Interviewer: The target is a bacterial DUF2318 domain-containing protein: MAGCLVLLLGTAHGPRFIKVEGDGIVAIQTRDFKPGSAEFYLYRDRAGAELRFLLARDSGGTLHAAMDACQRCYNYHKGYVTSHGYLVCKFCGNRYKLDAMESGLASCVPVKLPIQVTGQRVKIRSADLEHERGLF

The starting binder is this nanobody: QVQLVETGGGLVQPGGSLKLSCAASGSIFSFNRMGWYRQAPGKQRELVATMFDDGITYSEDSVKGRFTISRDNAKNTVYLQMNSLKPEDTAVYYCNAFLSDDEGTEYWGQGTQVTVSS

A model of the two together, with the target as the first chain:
Amino acid sequence: MAGCLVLLLGTAHGPRFIKVEGDGIVAIQTRDFKPGSAEFYLYRDRAGAELRFLLARDSGGTLHAAMDACQRCYNYHKGYVTSHGYLVCKFCGNRYKLDAMESGLASCVPVKLPIQVTGQRVKIRSADLEHERGLF
Amino acid sequence: QVQLVETGGGLVQPGGSLKLSCAASGSIFSFNRMGWYRQAPGKQRELVATMFDDGITYSEDSVKGRFTISRDNAKNTVYLQMNSLKPEDTAVYYCNAFLSDDEGTEYWGQGTQVTVSS
Repeated sequence: MAGCLVLLLGTAHGPRFIKVEGDGIVAIQTRDFKPGSAEFYLYRDRAGAELRFLLARDSGGTLHAAMDACQRCYNYHKGYVTSHGYLVCKFCGNRYKLDAMESGLASCVPVKLPIQVTGQRVKIRSADLEHERGLF
Repeated sequence: QVQLVETGGGLVQPGGSLKLSCAASGSIFSFNRMGWYRQAPGKQRELVATMFDDGITYSEDSVKGRFTISRDNAKNTVYLQMNSLKPEDTAVYYCNAFLSDDEGTEYWGQGTQVTVSS
């Protein structure tokens, strides 16, 4: 479990989102991030737009990041949920193994988010998150 | 080729129950997932529940605990048991099957109406 889980106000459905901040760089501690799991995050840019993303640590310990959206389904504003080691698209119902999120047979794979892993931290450029603002 | 036929819709009072059936003309084991979607007037279609080829299921949060997806392999049929129905469950319910071939082929039933009203 992440040590800084922060619940969004008023939501009882879907994954819980951890608020993150950063000016140029968003840094997330990953020391307690379990293999085979995913965590969901909320970043708010300077204009007030809320951008949702996730980190997943695969069973081999490698971290991956994606926006909580895909190019096909983003207009429906549903995003993903974890279920039984998969991300499940809440709009189309397709699932993607956390170990192989990019390898889905359907075109509705999560939009990849570049990250830099340094020790037990992940660094994400705010610009890379903001590049995907159109998905929200 | 593949045909999906839904039955079991109807008019029911709030708090009531219905069981939807989706009979497939081909083997249901060939699909990567089969499931139920619904569409209310003026709204976009939404996923209700799905069953994957390994038997694992997923249900949307608004129906979790009230709706249960299941299958009967001998009858080549997938079911949706709907309990504690609410007026907001009123919609046309569609059976869907997905084949993870090169094109991502989907099959849809014609839909069955579920109306929850006093």

Designer: Every structure and binding outcome here comes from computation, and none from measurement.

Interviewer: Numbering sequentially along each chain, the first mutant is I56Y in the binder's CDR2, where the isoleucine rests against target H84. Would the nanobody bind better or worse?

Designer: Far worse, by prediction. The mutant has no reliable placement on the target, so its contacts can't be read. The site may lack room for a tyrosine ring. The starting design remains the incumbent, the best so far and the base for the next edit.

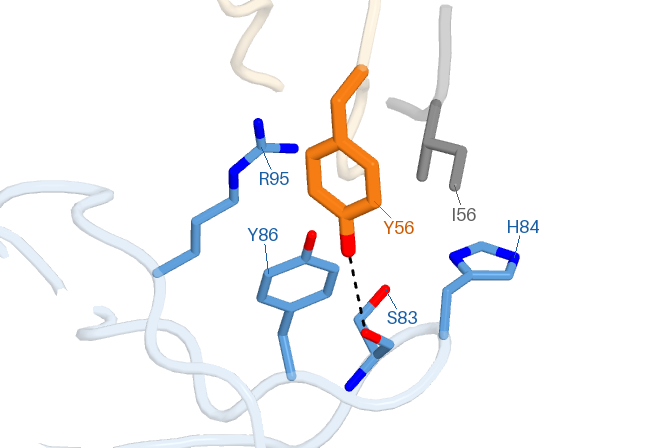
I56Y near target S83, H84, Y86 and R95, with the old side chain gray, the new one orange and target residues blue. Only one of the repeated predictions is pictured each time, with dashes for its possible hydrogen bonds; the discussion ignores those that don't recur across predictions.

Interviewer: In CDR1, binder R33 lies against target G93 and N94, and hydrogen bonds to N94 and the backbone of C92. Any binding penalty from R33H?

Designer: None; it's a predicted bonus. Histidine keeps the G93 contact and the N94 hydrogen bond but gives up the bond to C92, while binder N32 now meets target L105. A compact polar side chain may let CDR1 settle more comfortably against the target. This mutant becomes the incumbent.

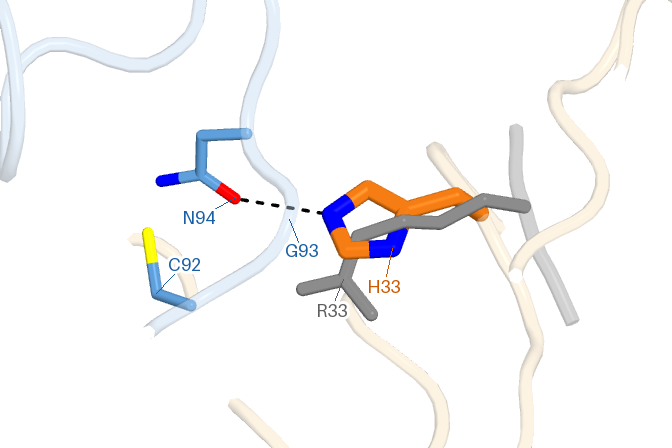
R33H beside target C92, G93 and N94.

Interviewer: Binder S100, in CDR3, only grazes target L105. Does binding survive S100L intact?

Designer: No, it is predicted to weaken sharply, and no convincing complex emerges. Pairing leucine with leucine sounds attractive, but the loop may need a small or polar residue here to hold its shape. The faint original contact doesn't explain the loss.

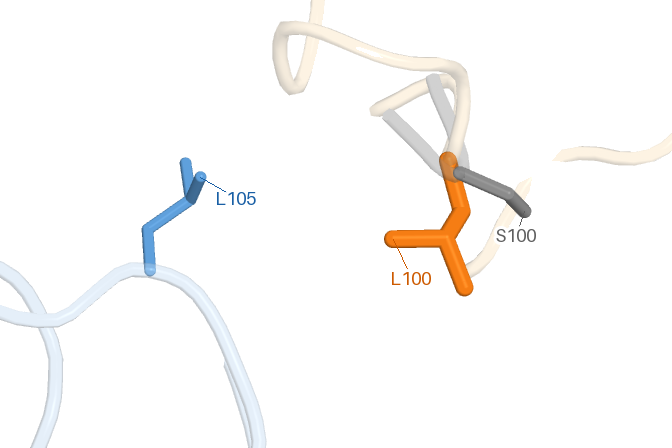
S100L with target L105.

Interviewer: The incumbent's H33 touches target G93 and hydrogen bonds to N94. Would binding be better or worse after H33F?

Designer: Much worse, the prediction says, with the binder's position left uncertain. Phenylalanine is also a flat ring, but it lacks histidine's nitrogens and cannot hydrogen bond to N94. That polar contact probably matters.

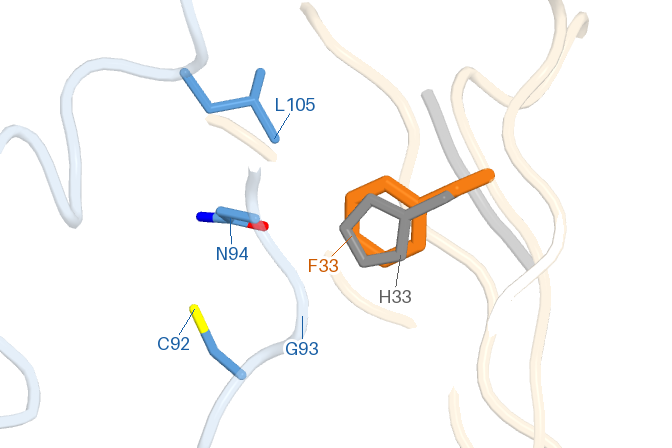
H33F laid onto the earlier design's pose, with target C92, G93, N94 and L105.

Interviewer: Binder L99, in CDR3, brushes target L105. Any penalty from L99V?

Designer: None predicted, and no bonus either. Valine brushes L105 just as lightly, and binder F52 picks up a contact with target V88 to no clear benefit. Leucine's extra length seems to contribute little. The incumbent stays, with L99.

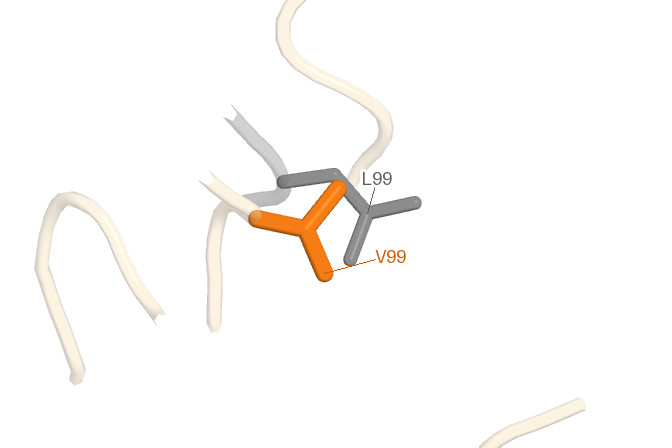
L99V, with no target residue close enough to draw.

Interviewer: In CDR2, binder F52 leans on target R95. Does binding come through F52D intact?

Designer: No, computed binding falls steeply, and there is no dependable docked arrangement. An acid near arginine suggests a salt bridge, but binder D53 and D54 already pair with R95. The edit probably sacrifices useful packing while crowding negative charges together.

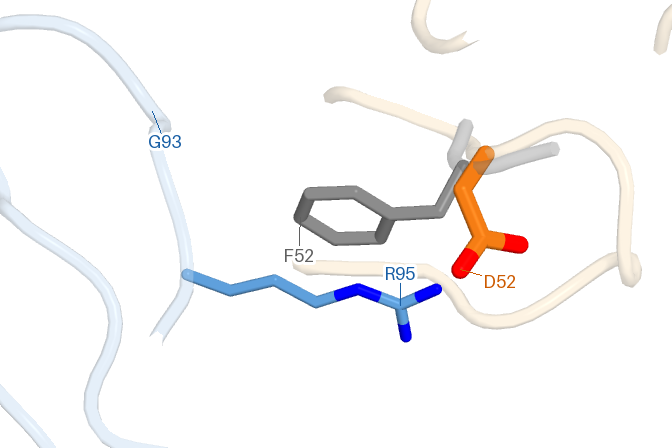
F52D overlaid on the earlier design's pose, with target G93 and R95.

Interviewer: F52L replaces that same ring against target R95 with another hydrophobic side chain. Better or worse?

Designer: Far worse in the prediction, again without a trustworthy complex. Hydrophobicity alone seems insufficient. An aromatic ring offers arginine a flat, electron-rich face that branched leucine cannot supply.

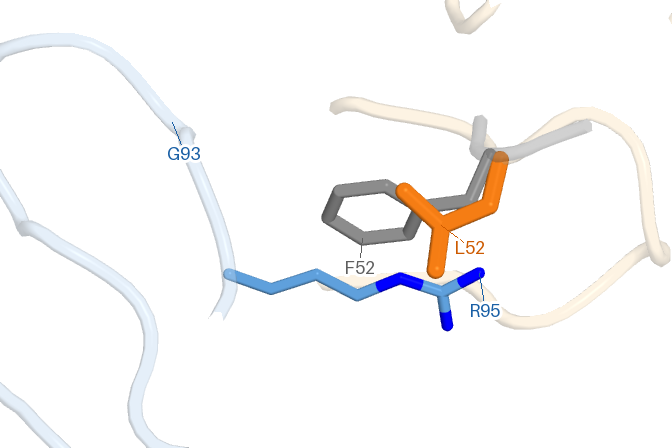
F52L placed on the earlier design's pose, beside target G93 and R95.

Interviewer: Binder D101, in CDR3, makes only glancing contact with target L105. Is there a binding cost to D101N?

Designer: No cost is expected, and no gain. Asparagine keeps the glancing contact and has much the same shape, so the negative charge here appears dispensable. The edit isn't carried forward.

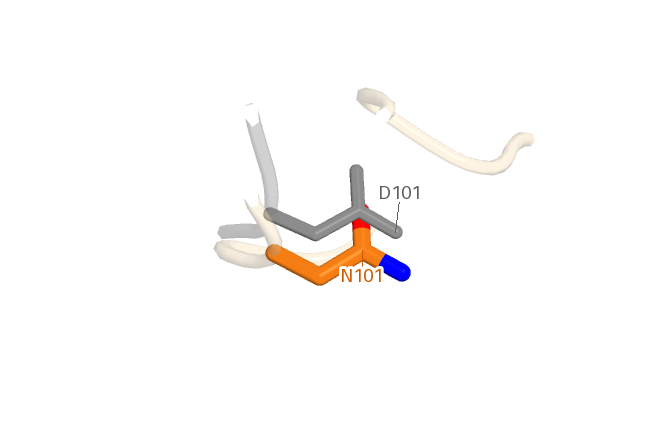
D101N with the old binder laid onto the new pose and no target residue near enough to draw.

Interviewer: Binder D53, in CDR2, forms a salt bridge with target R95. Does binding survive D53P intact?

Designer: No, modelled binding weakens. Proline makes no lasting contact with the target, and binder N32 leaves target L105. Binder H33 gains packing against target N94 and a hydrogen bond to the C92 backbone, and binder L47 reaches target K90, but these don't compensate. The lost salt bridge is the likely cause, though proline may also distort the loop.

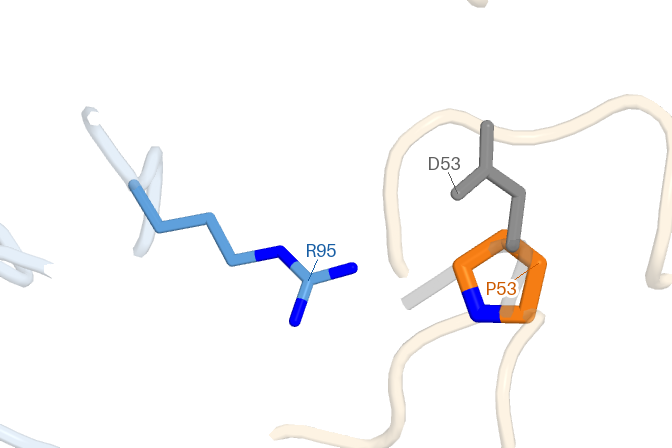
D53P next to target R95.

Interviewer: Back to binder F52 and its contact with target R95. Would the nanobody bind better or worse after F52Y?

Designer: Far better, as predicted. Tyrosine preserves the packing against R95 and adds a hydrogen bond to the backbone of target G93. A hydroxyl is the only chemical difference, so the gain probably comes from anchoring a ring that already fits. The new incumbent carries R33H/F52Y.

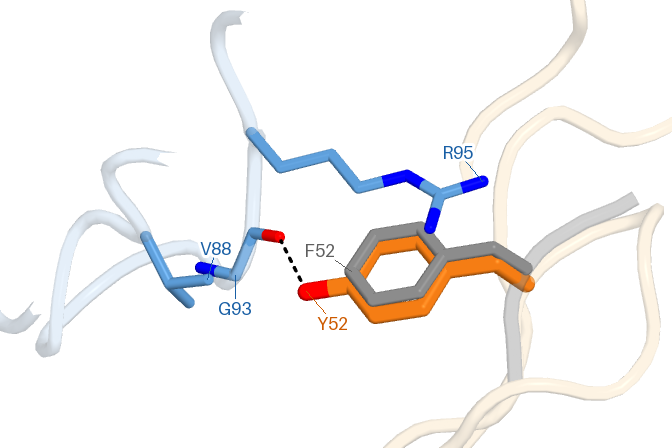
F52Y among target V88, G93 and R95.

Interviewer: Binder G104, in CDR3, skims target R72 and L105. Any binding penalty from G104F?

Designer: Yes, a predicted penalty. The ring settles against L105 and the target's own G104, and binder D61 gains a hydrogen bond to the backbone of target G14. But binder N32 and F98 both lose their contact with L105. The newcomer seems to displace residues that serve that patch better.

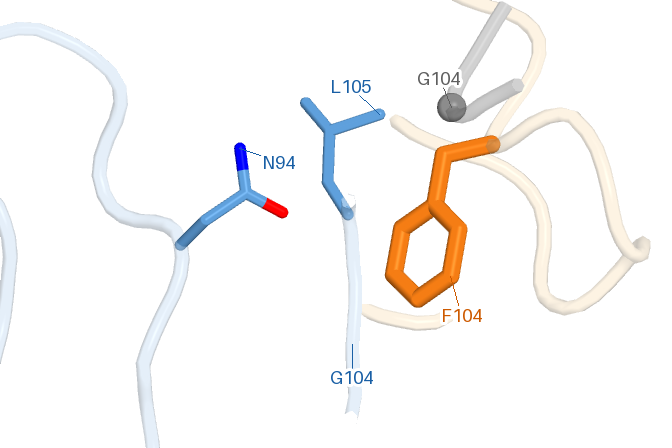
Binder G104F with target N94, G104 and L105.

Interviewer: Binder D54, in CDR2, also has a salt bridge to target R95. Does binding hold up under D54S?

Designer: No, it is expected to weaken greatly, and the binder finds no well-defined position. Serine is polar but shorter and uncharged. It appears that D53 cannot make up for its neighbour's missing charge.

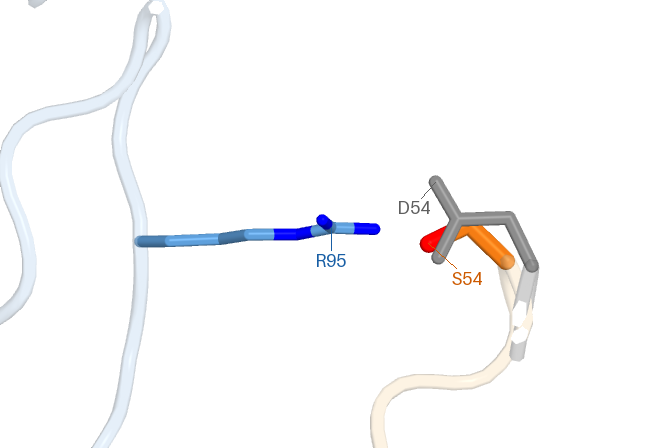
D54S superimposed on the earlier design's pose, with target R95.

Interviewer: G104W puts tryptophan in place of the binder glycine that skims target R72 and L105. Better or worse?

Designer: Far worse, by computation. Tryptophan contacts target G104 and L105, but the binder shifts on the target. Binder N32 loses L105, and binder F98 loses both L105 and target C92. Together with the phenylalanine result, this suggests that disruption grows with bulk here, though glycine's flexibility may matter too.

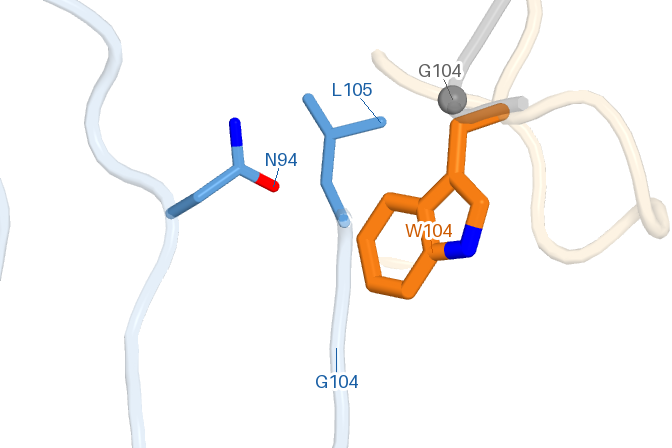
Binder G104W with target N94, G104 and L105.

Interviewer: H33R restores the binder's original arginine, now alongside Y52, replacing the histidine that touches target G93 and bonds to N94. Any penalty?

Designer: Yes, a large predicted one. Arginine contacts G93 and N94 and hydrogen bonds to N94 and the target's C92 backbone, as at the start. Binder Y52, D61 and F98 gain contacts with target G93, H13 and N94, respectively. However, binder N32 loses target L105, and F98 loses C92. The long side chain may disturb its neighbours' packing, so added contacts needn't mean a better fit.

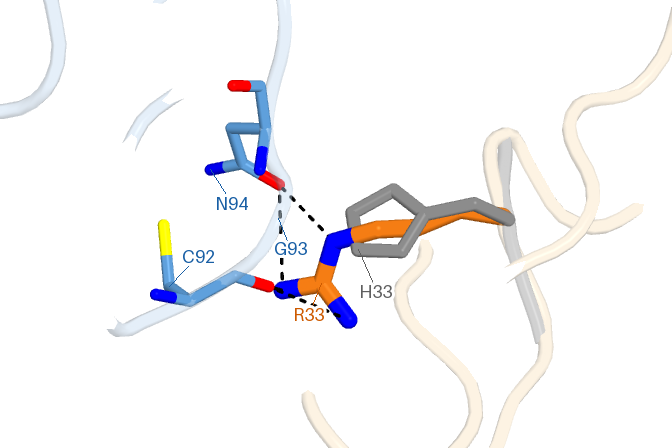
H33R beside target C92, G93 and N94.

Interviewer: Binder I56 still rests against target H84. Does binding survive I56T intact?

Designer: No, it drops heavily in the prediction. Threonine hydrogen bonds to target R95 but no longer covers H84, apparently a poor trade. With tyrosine also disfavoured, the site seems to suit a medium-sized nonpolar side chain.

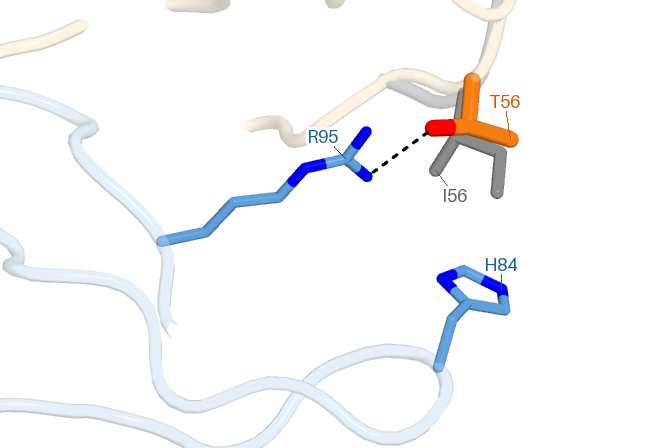
I56T with target H84 and R95.

Interviewer: Binder Y52 lies against target R95 and bonds to the G93 backbone. Would binding be better or worse after Y52E?

Designer: Much worse, according to the model, which gives no credible bound arrangement. Glutamate reaches further than aspartate, yet it likewise removes the ring and adds charge beside binder D53 and D54. Opposite charge seems no substitute for tyrosine's packing and hydrogen bond.

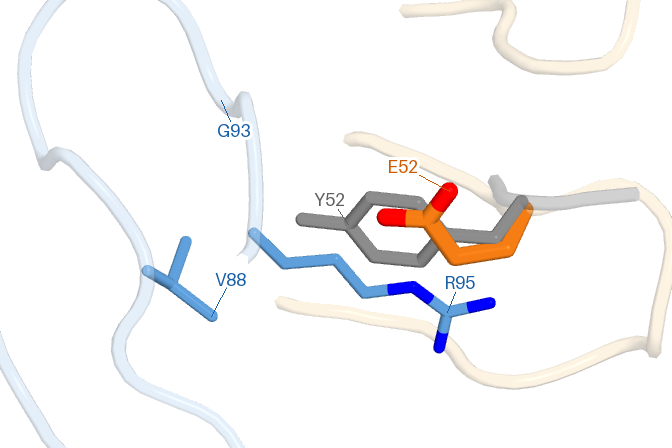
Y52E laid onto the earlier design's pose, with target V88, G93 and R95.

Interviewer: L99A trims the binder leucine that brushes target L105 down to a methyl group. Any binding penalty?

Designer: None computed, and no bonus. Alanine retains the marginal contact, as valine does, which suggests this side chain carries little of the interface. The incumbent is unchanged.

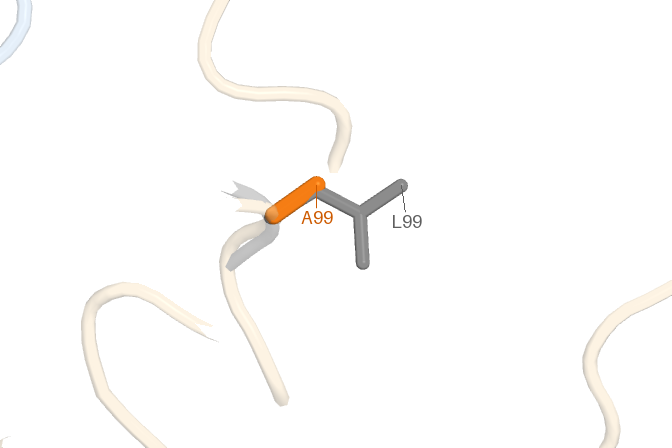
L99A, with no target residue within drawing distance.

Interviewer: Which design is best overall?

Designer: R33H/F52Y, which has a confidently modelled interface and is predicted to bind far better than the start: QVQLVETGGGLVQPGGSLKLSCAASGSIFSFNHMGWYRQAPGKQRELVATMYDDGITYSEDSVKGRFTISRDNAKNTVYLQMNSLKPEDTAVYYCNAFLSDDEGTEYWGQGTQVTVSS

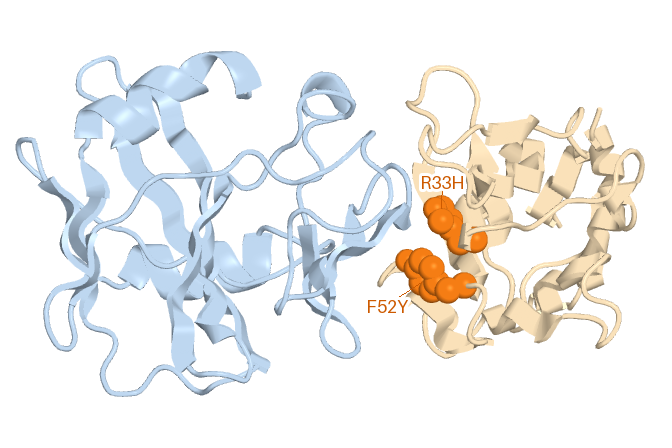
The whole final complex, with the target pale blue, the binder pale orange and the side chains changed by R33H/F52Y as orange spheres.

Interviewer: What does this target want from a binder?

Designer: The predictions favour a CDR2 built around target R95. That means tyrosine at binder position 52, its ring against the arginine and its hydroxyl available to the target's G93 backbone, with acidic D53 and D54 supplying salt bridges. Binder position 56 prefers isoleucine's moderate nonpolar bulk against target H84. At binder position 33, compact, polar histidine is favoured, bonding to target N94 while N32 reaches target L105.

Other modelled contacts are untested by edits. Binder Y37 bonds to the backbone of target F91 and C92, Q44 meets target Y76, Y58 covers target V81 and V88, and E60 bonds to target H13. In CDR3, F98 sits against target R72, C92 and L105, and binder E106 forms a salt bridge with R72.

The binder tolerates smaller nonpolar residues at 99 and asparagine at 101, without predicted gain. The predictions argue against losing the ring at 52, removing the acid at 53 or 54, using arginine or phenylalanine at 33, or using tyrosine or threonine at 56. They also favour keeping binder S100 and G104 small, however inviting target L105 looks as a partner for a bulky hydrophobic side chain.